Reshaping an antibody against a corrinoid adenosyltransferase

The starting design is an antibody Fv that sits against a largely helical face of the corrinoid adenosyltransferase from an Elusimicrobiota bacterium. All the structures and binding effects described here come from a prediction model, with no laboratory measurement behind them.

Target: MKTRLGKGDDGTTRLADGTRVRKSDPRVAACGELDELNCRLGAARAALPRRLRGLSRSLLRIQTELFEIGGRKPPPGRFVRALELELRAMQTALPSLEGFVLPGGRRASVELHLARSACRRAERAAAALSRPAPGALPYLNRLSDWLFAAARRAS

Starting design: VH: EVQLVESGGGLVQPGGSLRLSCAASGFTFSKFGIHWVRQAPGKGLEWVASIRPRSGRTSYADSVKGRFTISADTSKNTAYLQMNSLRAEDTAVYYCARNWFIVTHSGYYRDHLLDYWGQGTLVTVSS VL: DIQMTQSPSSLSASVGDRVTITCRASQSISDYLAWYQQKPGKAPKLLIYSSYVLESGVPSRFSGSRSGTDFTLTISSLQPEDFATYYCQQSYSSPFTFGQGTKVEIK

A model of the two together, with the target as the first chain:
């Protein structure tokens, strides 16, 4: 996690590994986007109805996995596998898409679409790194699709 | 339970025509794609054609373009393969298979997998 | 068109052996590769999708992996019921081409 070093007075900050960098560093941006994504997942969990307890449990797992990715740990293959299995189950149960989906309606669905949007930003920020954690980009890309299906399920 | 049942195979002379049917049950037909895959005796699998019944979008292998037409009738939950100008090399067991795919948030379809298959229908093209 | 080159074309192995089958795509297909098992006289059966996700009911001795455009199916401890022909198929875009198959024979 970020530690106090100079308090930002000179335009610098510390990464979780202790490295001092400028606040404009792409790694700082990626950490910030992952943090916002995790907050959005928390908001989505808070809005979920009790009938979707299983989805709430999956979101908590995902928050934990994102925390590990934010610590620059490469996500193990089982993280992506779990997303794919859950995505297949959700999408198989959902009706066919009839056209363009406008985010809106029930609170939980809106929050999941916001999380999906934040996930897309986090992926872009991670892609801007010269050396992203191996497996992080595939995870975030699949998480975007997972959140899309979850938002549809919550509508 | 998901079922796909092929029919319409048989013996046909070179240059002839044949129409295969793939009757689907146990799932919402328009929600998935349908593929035809063939296997010549003693040979490997060859993808032939696909259709998305909802949109009518089709695609074909080069070996059959211009000769085969895939279609679907959503009111009958059935896909068809019209095979014209048949050749000896079209001799094969023809399978239909259900295509499951991921709908991405950007409207793309990805990961086209064939999760259920029929038992096949034999087409023999010979004099 | 995306060419799928599968190797070996056949192999013989004993029960308990670790078996590895390889498939190479002629261009990037991300993780979008499926493995099918076909027993004699039967339709193919989906085994693995997304390179590494086991279809429901598939034993855990089966696994898949990817390195770039090289994909691998592994059977960690071959069983008598694993006698079959295995096919890869790229699931990325049409035409959805298959590899030529690998016949696994049990000694």
């Amino acid at each position: 996690m970020k530690t106090r070093l100079g308090k930002g007075d000179d335009g610098t900050t510390r990464l979780a590994d202790g490295t001092r960098v400028r606040k404009s560093d792409p790694r700082v941006a990626a950490c910030g986007e992952l943090d916002e994504l995790n907050c959005r997942l928390g908001a989505a969990r808070a809005a979920l109805p009790r009938r979707l307890r299983g989805l709430s449990r999956s979101l908590l797992r995902i928050q934990t996995e994102l925390f590990e990715i934010g610590g620059r740990k490469p996500p193990p293959g089982r993280f992506v596998r779990a997303l794919e299995l859950e995505l297949r189950a959700m999408q198989t149960a959902l009706p066919s898409l009839e056209g363009f989906v406008l985010p809106g309606g029930r609170r939980a669905s809106v929050e999941l679409h916001l999380a999906r949007s934040a996930c897309r930003r986090a992926e872009r920020a991670a892609a801007a790194l010269s050396r992203p954690a191996p497996g992080a980009l595939p995870y975030l890309n699949r998480l975007s699709d997972w959140l899309f299906a979850a938002a549809r399920r919550a509508s | 339970e998901v079922q796909l049942v092929e029919s319409g195979g048989g013996l046909v002379q070179p240059g002839g025509s044949l129409r295969l049917s793939c009757a689907a049950s146990g799932f919402t037909f328009s929600k998935f794609g349908i593929h035809w895959v063939r296997q010549a005796p003693g040979k490997g699998l060859e993808w032939v054609a696909s259709i998305r019944p909802r949109s009518g979008r089709t695609s074909y292998a080069d070996s059959v373009k211009g000769r085969f037409t895939i279609s679907a009738d959503t009111s009958k939950n059935t896909a068809y393969l019209q095979m014209n100008s048949l050749r000896a090399e079209d001799t094969a067991v023809y399978y239909c298979a259900r295509n499951w795919f991921i709908v991405t948030h950007s409207g793309y379809y990805r990961d086209h997998l064939l999760d259920y298959w029929g038992q096949g229908t034999l087409v023999t093209v010979s004099s | 068109d995306i060419q799928m080159t599968q190797s070996p074309s056949s192999l013989s192995a004993s029960v308990g052996d670790r078996v590895t089958i390889t498939c190479r795509a002629s261009q990037s297909i991300s993780d979008y590769l499926a493995w099918y098992q076909q027993k004699p006289g039967k339709a193919p059966k989906l085994l693995i999708y997304s390179s590494y996700v086991l279809e429901s009911g598939v034993p855990s001795r089966f696994s898949g992996s990817r390195s770039g455009t090289d994909f691998t199916l592994t059977i960690s401890s071959l069983q008598p019921e694993d006698f079959a022909t295995y096919y890869c198929q790229q699931s990325y875009s049409s035409p959805f081409t298959f590899g030529q198959g690998t016949k696994v024979e049990i000694k």

Residues are numbered sequentially along each chain, and the antibody's are marked heavy or light. The heavy CDR3 loop supplies much of the interface, reaching target R88, Q91 and D145. Beside it, light CDR2 rests on target V80 and R81, and light D31 pairs with target R142. Each variant is compared with the template, the best design so far.

Heavy D115Y replaces a CDR3 aspartate that forms a salt bridge with target R88. Predicted binding is far weaker, and the antibody cannot be placed reliably. Losing the charge pair is a likely cause, though tyrosine's bulk may also matter.

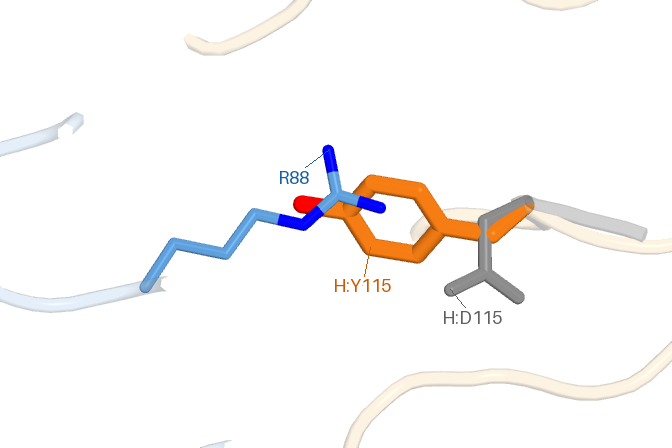
Heavy D115Y overlaid on the template's pose near target R88, with the old side chain gray, the new one orange and the target blue. Throughout, dashed lines are the polar contacts of just the one model drawn; the description keeps to bonds found in a majority of the models.

Heavy T104S/light S50Q alters a threonine lying against target D145 and a CDR2 serine that grazes target E84. This variant is a much poorer predicted binder, with no dependable pose. The missing methyl group or the longer glutamine could be responsible.

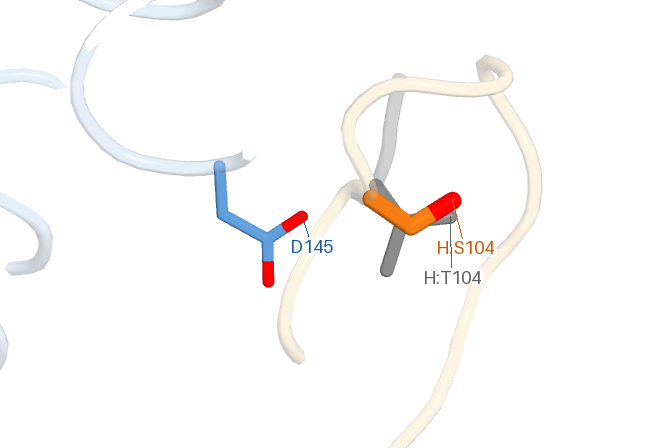
Heavy T104S beside target D145.

Heavy V103Q/L113P makes two changes in CDR3. The valine rests on target Q91 and hydrogen-bonds to it through its backbone, while the leucine only brushes target R88. The pair is predicted to improve binding and becomes the template.

Heavy Q103 keeps the backbone bond, and heavy P113 makes no lasting contact. The pose shifts: heavy K31, R54 and W100 settle against target T92, S96 and L87 respectively, while hydrogen bonds to target T92 and the packing of heavy T104 are lost. Proline may reshape the loop, but neither change can be credited alone.

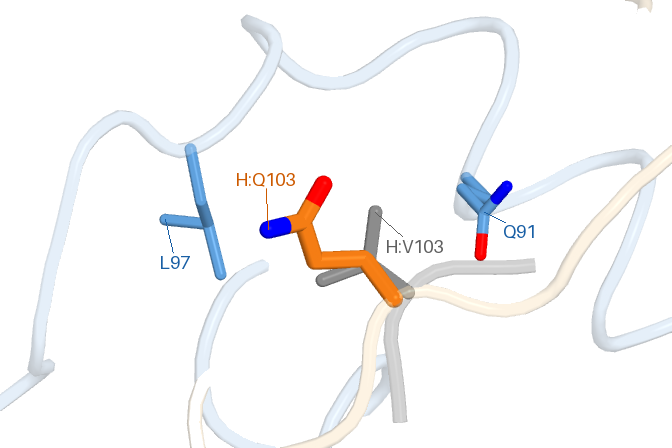
Heavy V103Q with target Q91 and L97.

Heavy Q103N shortens the new glutamine, whose backbone bonds to target Q91, by one carbon. Predicted binding is much weaker. Asparagine lies against target L97 but loses that bond, although heavy K31 regains one to the backbone of target T92. The side chain here may help determine how the loop's backbone meets the helix.

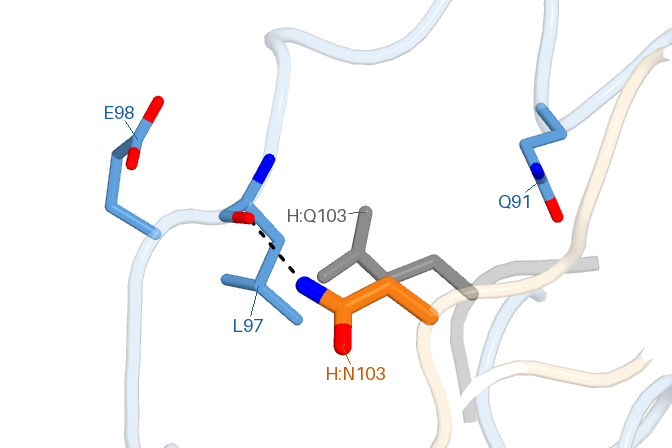
Heavy Q103N among target Q91, L97 and E98.

Heavy H105F exchanges a histidine that hydrogen-bonds to target R116 and nestles against R116, R120 and F148. The result is a better predicted binder and is carried forward. Phenylalanine gives up the hydrogen bond and fits among target P103, H113, R116 and F148. This patch seems to reward a nonpolar ring more than a polar one.

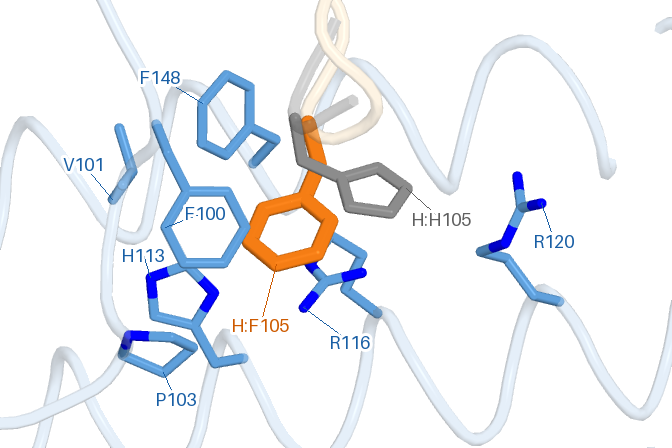
Heavy H105F surrounded by target residues including P103, H113, R116, R120 and F148.

Next door, heavy T104W puts tryptophan where threonine now just skims target D145 and F148. It is predicted to impair binding severely, and no reliable pose emerges. There is probably too little room for so large a ring.

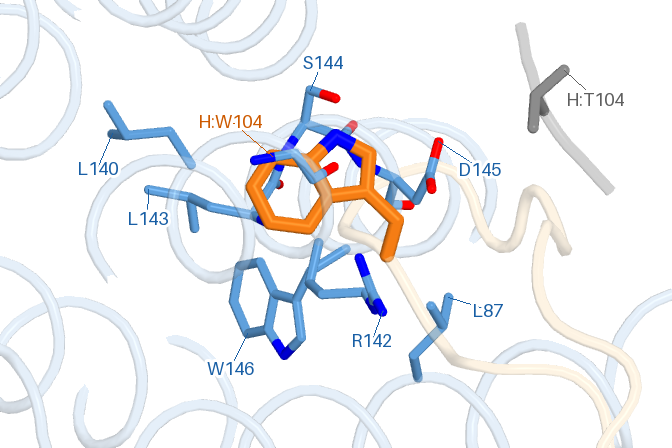
Heavy T104W overlaid on the template's pose, with target L87 and L140 through W146.

Heavy W100N swaps a CDR3 tryptophan spread across target L87, R88 and Q91 for a small polar residue. Predicted binding is far weaker, and the antibody's placement becomes uncertain. Asparagine presumably cannot replace the broad surface that the ring lays on this helix.

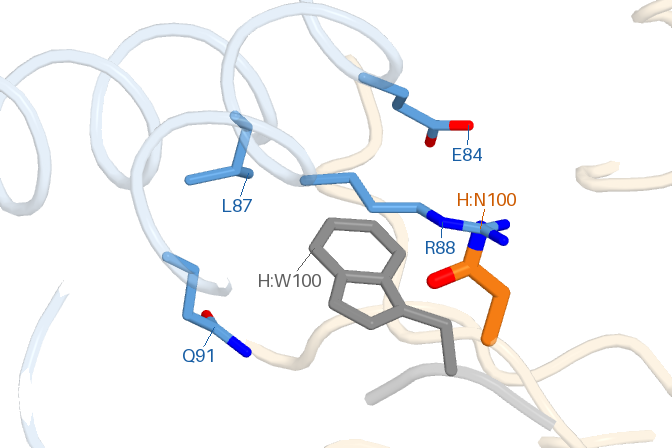
Heavy W100N overlaid on the template's pose, with target E84, L87, R88 and Q91.

Heavy I102V trims one carbon from a side chain touching target L87 and D145. Predicted binding is stronger, so the change joins the template. Valine keeps both contacts. Elsewhere, heavy R110 regains a salt bridge with target E84 and light Y32 leans on target R142, while light Y49 leaves target E84. The smaller residue may let its neighbors seat more closely.

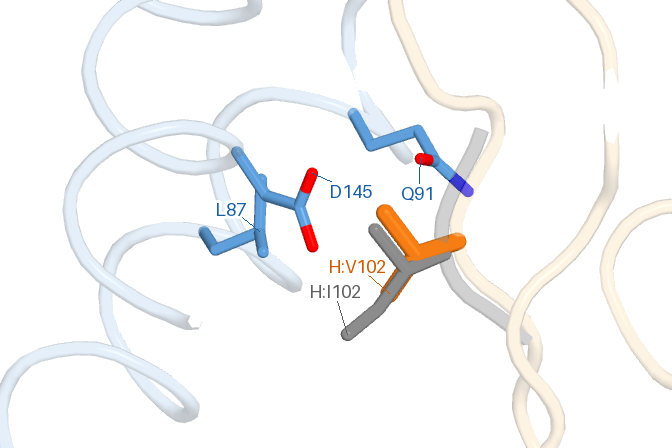
Heavy I102V with target L87, Q91 and D145.

Heavy S106L/light Y32D changes a serine at the fringe of target R120 and a CDR1 tyrosine that hydrogen-bonds to target N141 and rests on R142. This is a poorer predicted binder. Leucine still hardly meets target R120, and aspartate trades the tyrosine's contacts for a salt bridge with target R142. The new charge may cost more than it returns, but the two changes cannot be separated.

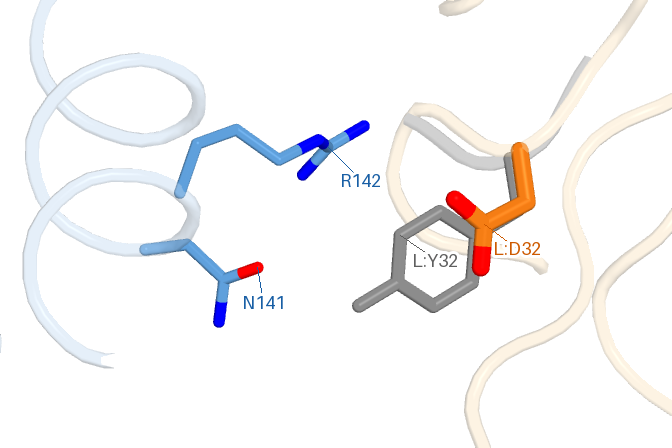
Light Y32D beside target N141 and R142.

Light S50D replaces a serine that now hydrogen-bonds to target R142. The change is predicted to impair binding. Aspartate presses against that arginine and forms a salt bridge, but it also lands near target E84, where repulsion between the acids plausibly outweighs the gain.

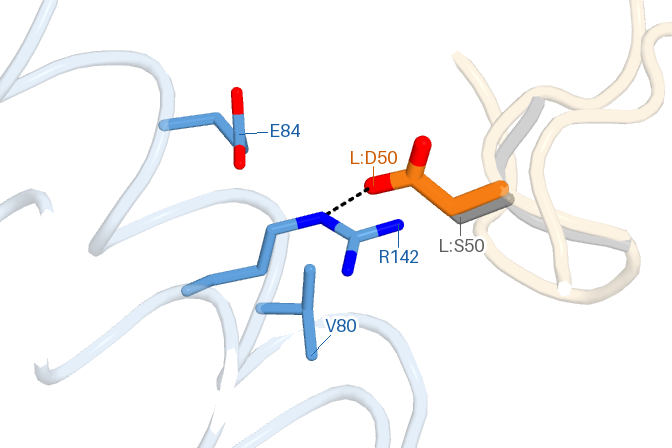
Light S50D with target V80, E84 and R142.

Light Y32M revisits the tyrosine that touches target N141 and R142. Predicted binding is essentially unchanged, and the template keeps tyrosine. Methionine makes no persistent contact, which suggests that the ring's interactions contribute little overall.

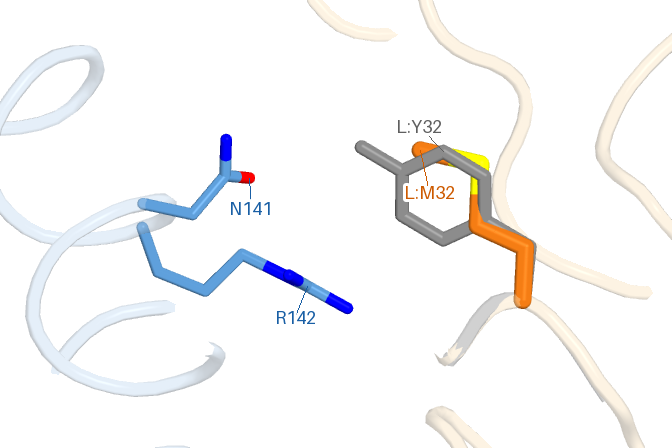
Light Y32M beside target N141 and R142.

Heavy Q103P replaces the glutamine that lies against target Q91 and L97 and bonds to Q91 through its backbone. Predicted binding is weaker. Proline preserves the packing, but both it and heavy F101 lose their backbone bonds to target Q91, even as heavy K31 gains a bond to that residue's backbone. Proline's rigidity and lack of an amide hydrogen are likely reasons.

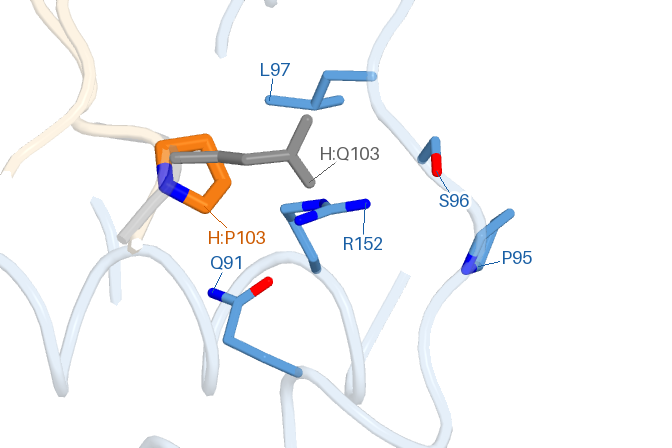
Heavy Q103P with target Q91, P95, S96, L97 and R152.

Heavy T28S/light Y52G alters a CDR1 threonine that brushes target T92 and a CDR2 tyrosine that covers target G77, G135 and P138 while hydrogen-bonding to the backbone of P75. The variant is a poorer predicted binder. Neither new residue holds on to the target. Removing the ring looks like the greater loss, though it is not tested alone.

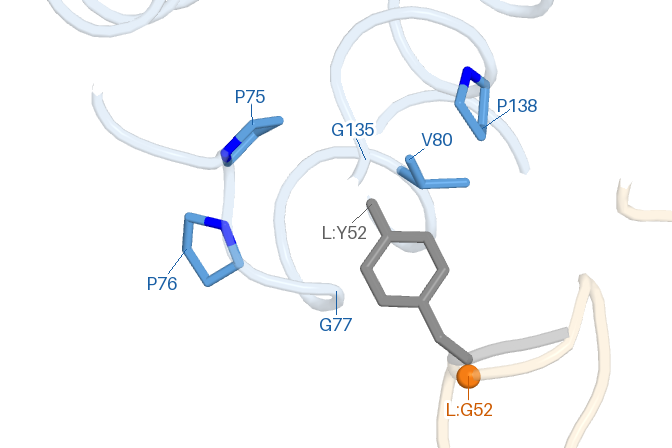
Light Y52G near target residues including P75, G77, G135 and P138.

Heavy S106W enlarges the serine that scarcely reaches target R120. Predicted binding stays about the same, and serine is retained. Tryptophan does lie against the arginine, but this added contact apparently brings no net benefit.

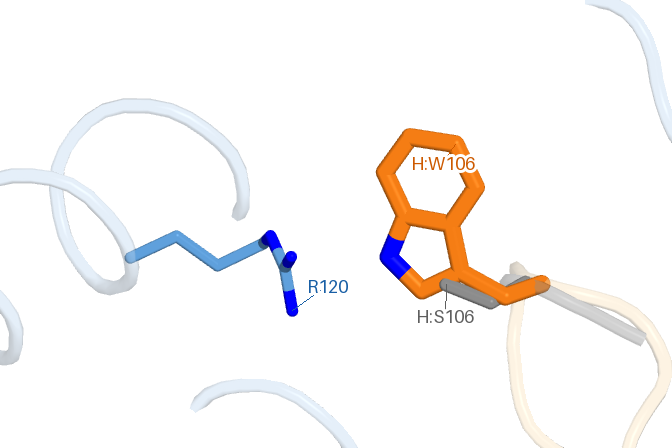
Heavy S106W beside target R120.

Heavy F101Y/light Y52R changes a phenylalanine whose backbone bonds to target Q91, along with the tyrosine over target G77, G135 and P138. Together they are predicted to impair binding greatly. Heavy Y101 loses the backbone bond and only grazes target Q91, while light R52 makes glancing contact with target G135 and P138. Loosening two parts of the interface at once may explain the size of the drop.

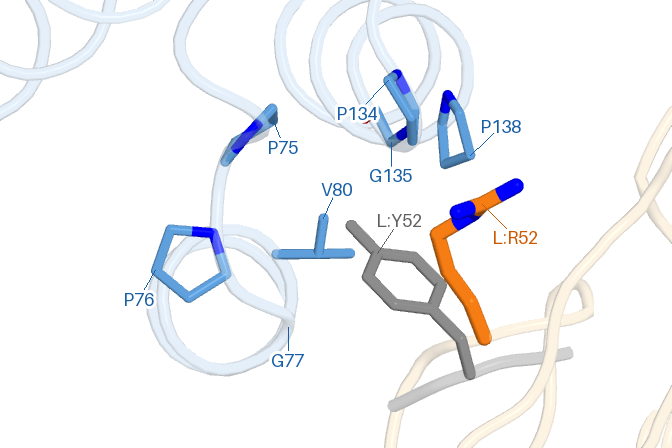
Light Y52R near target residues including P75, G77, G135 and P138.

The best design carries heavy I102V/V103Q/H105F/L113P with an unchanged light chain, and it is a far better predicted binder than the starting design.

Final design: VH: EVQLVESGGGLVQPGGSLRLSCAASGFTFSKFGIHWVRQAPGKGLEWVASIRPRSGRTSYADSVKGRFTISADTSKNTAYLQMNSLRAEDTAVYYCARNWFVQTFSGYYRDHPLDYWGQGTLVTVSS VL: DIQMTQSPSSLSASVGDRVTITCRASQSISDYLAWYQQKPGKAPKLLIYSSYVLESGVPSRFSGSRSGTDFTLTISSLQPEDFATYYCQQSYSSPFTFGQGTKVEIK

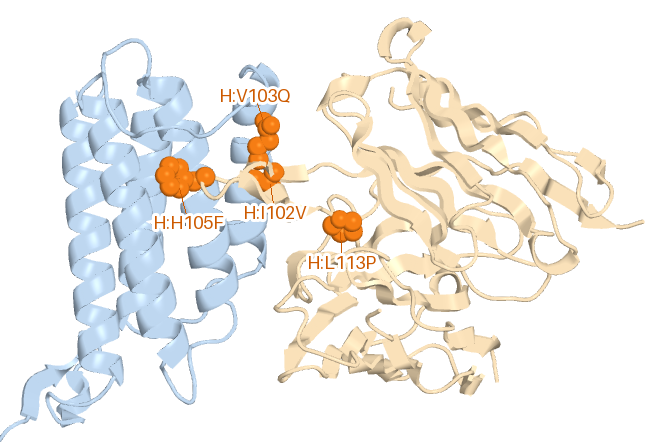
The whole final complex, with the target pale blue, the antibody pale orange and the side chains that differ from the start as orange spheres.

For this target, the predictions favor a closely fitted heavy CDR3. That means a broad aromatic at heavy 100 against target L87 and R88, a compact hydrophobic residue at heavy 102, and a nonpolar ring at heavy 105 among target P103, H113, R116 and F148. They also favor backbone hydrogen bonds from heavy F101 and Q103 to target Q91, an acid at heavy 115 facing target R88 and, less certainly, tyrosine at light 52.

They weigh against great bulk at heavy 104, asparagine or proline at heavy 103, and an acid at light 50 beside target E84. Heavy 106 and light 32 each tolerate a quite different side chain without predicted gain, so the fit of heavy CDR3 around target Q91 and F148 deserves attention first.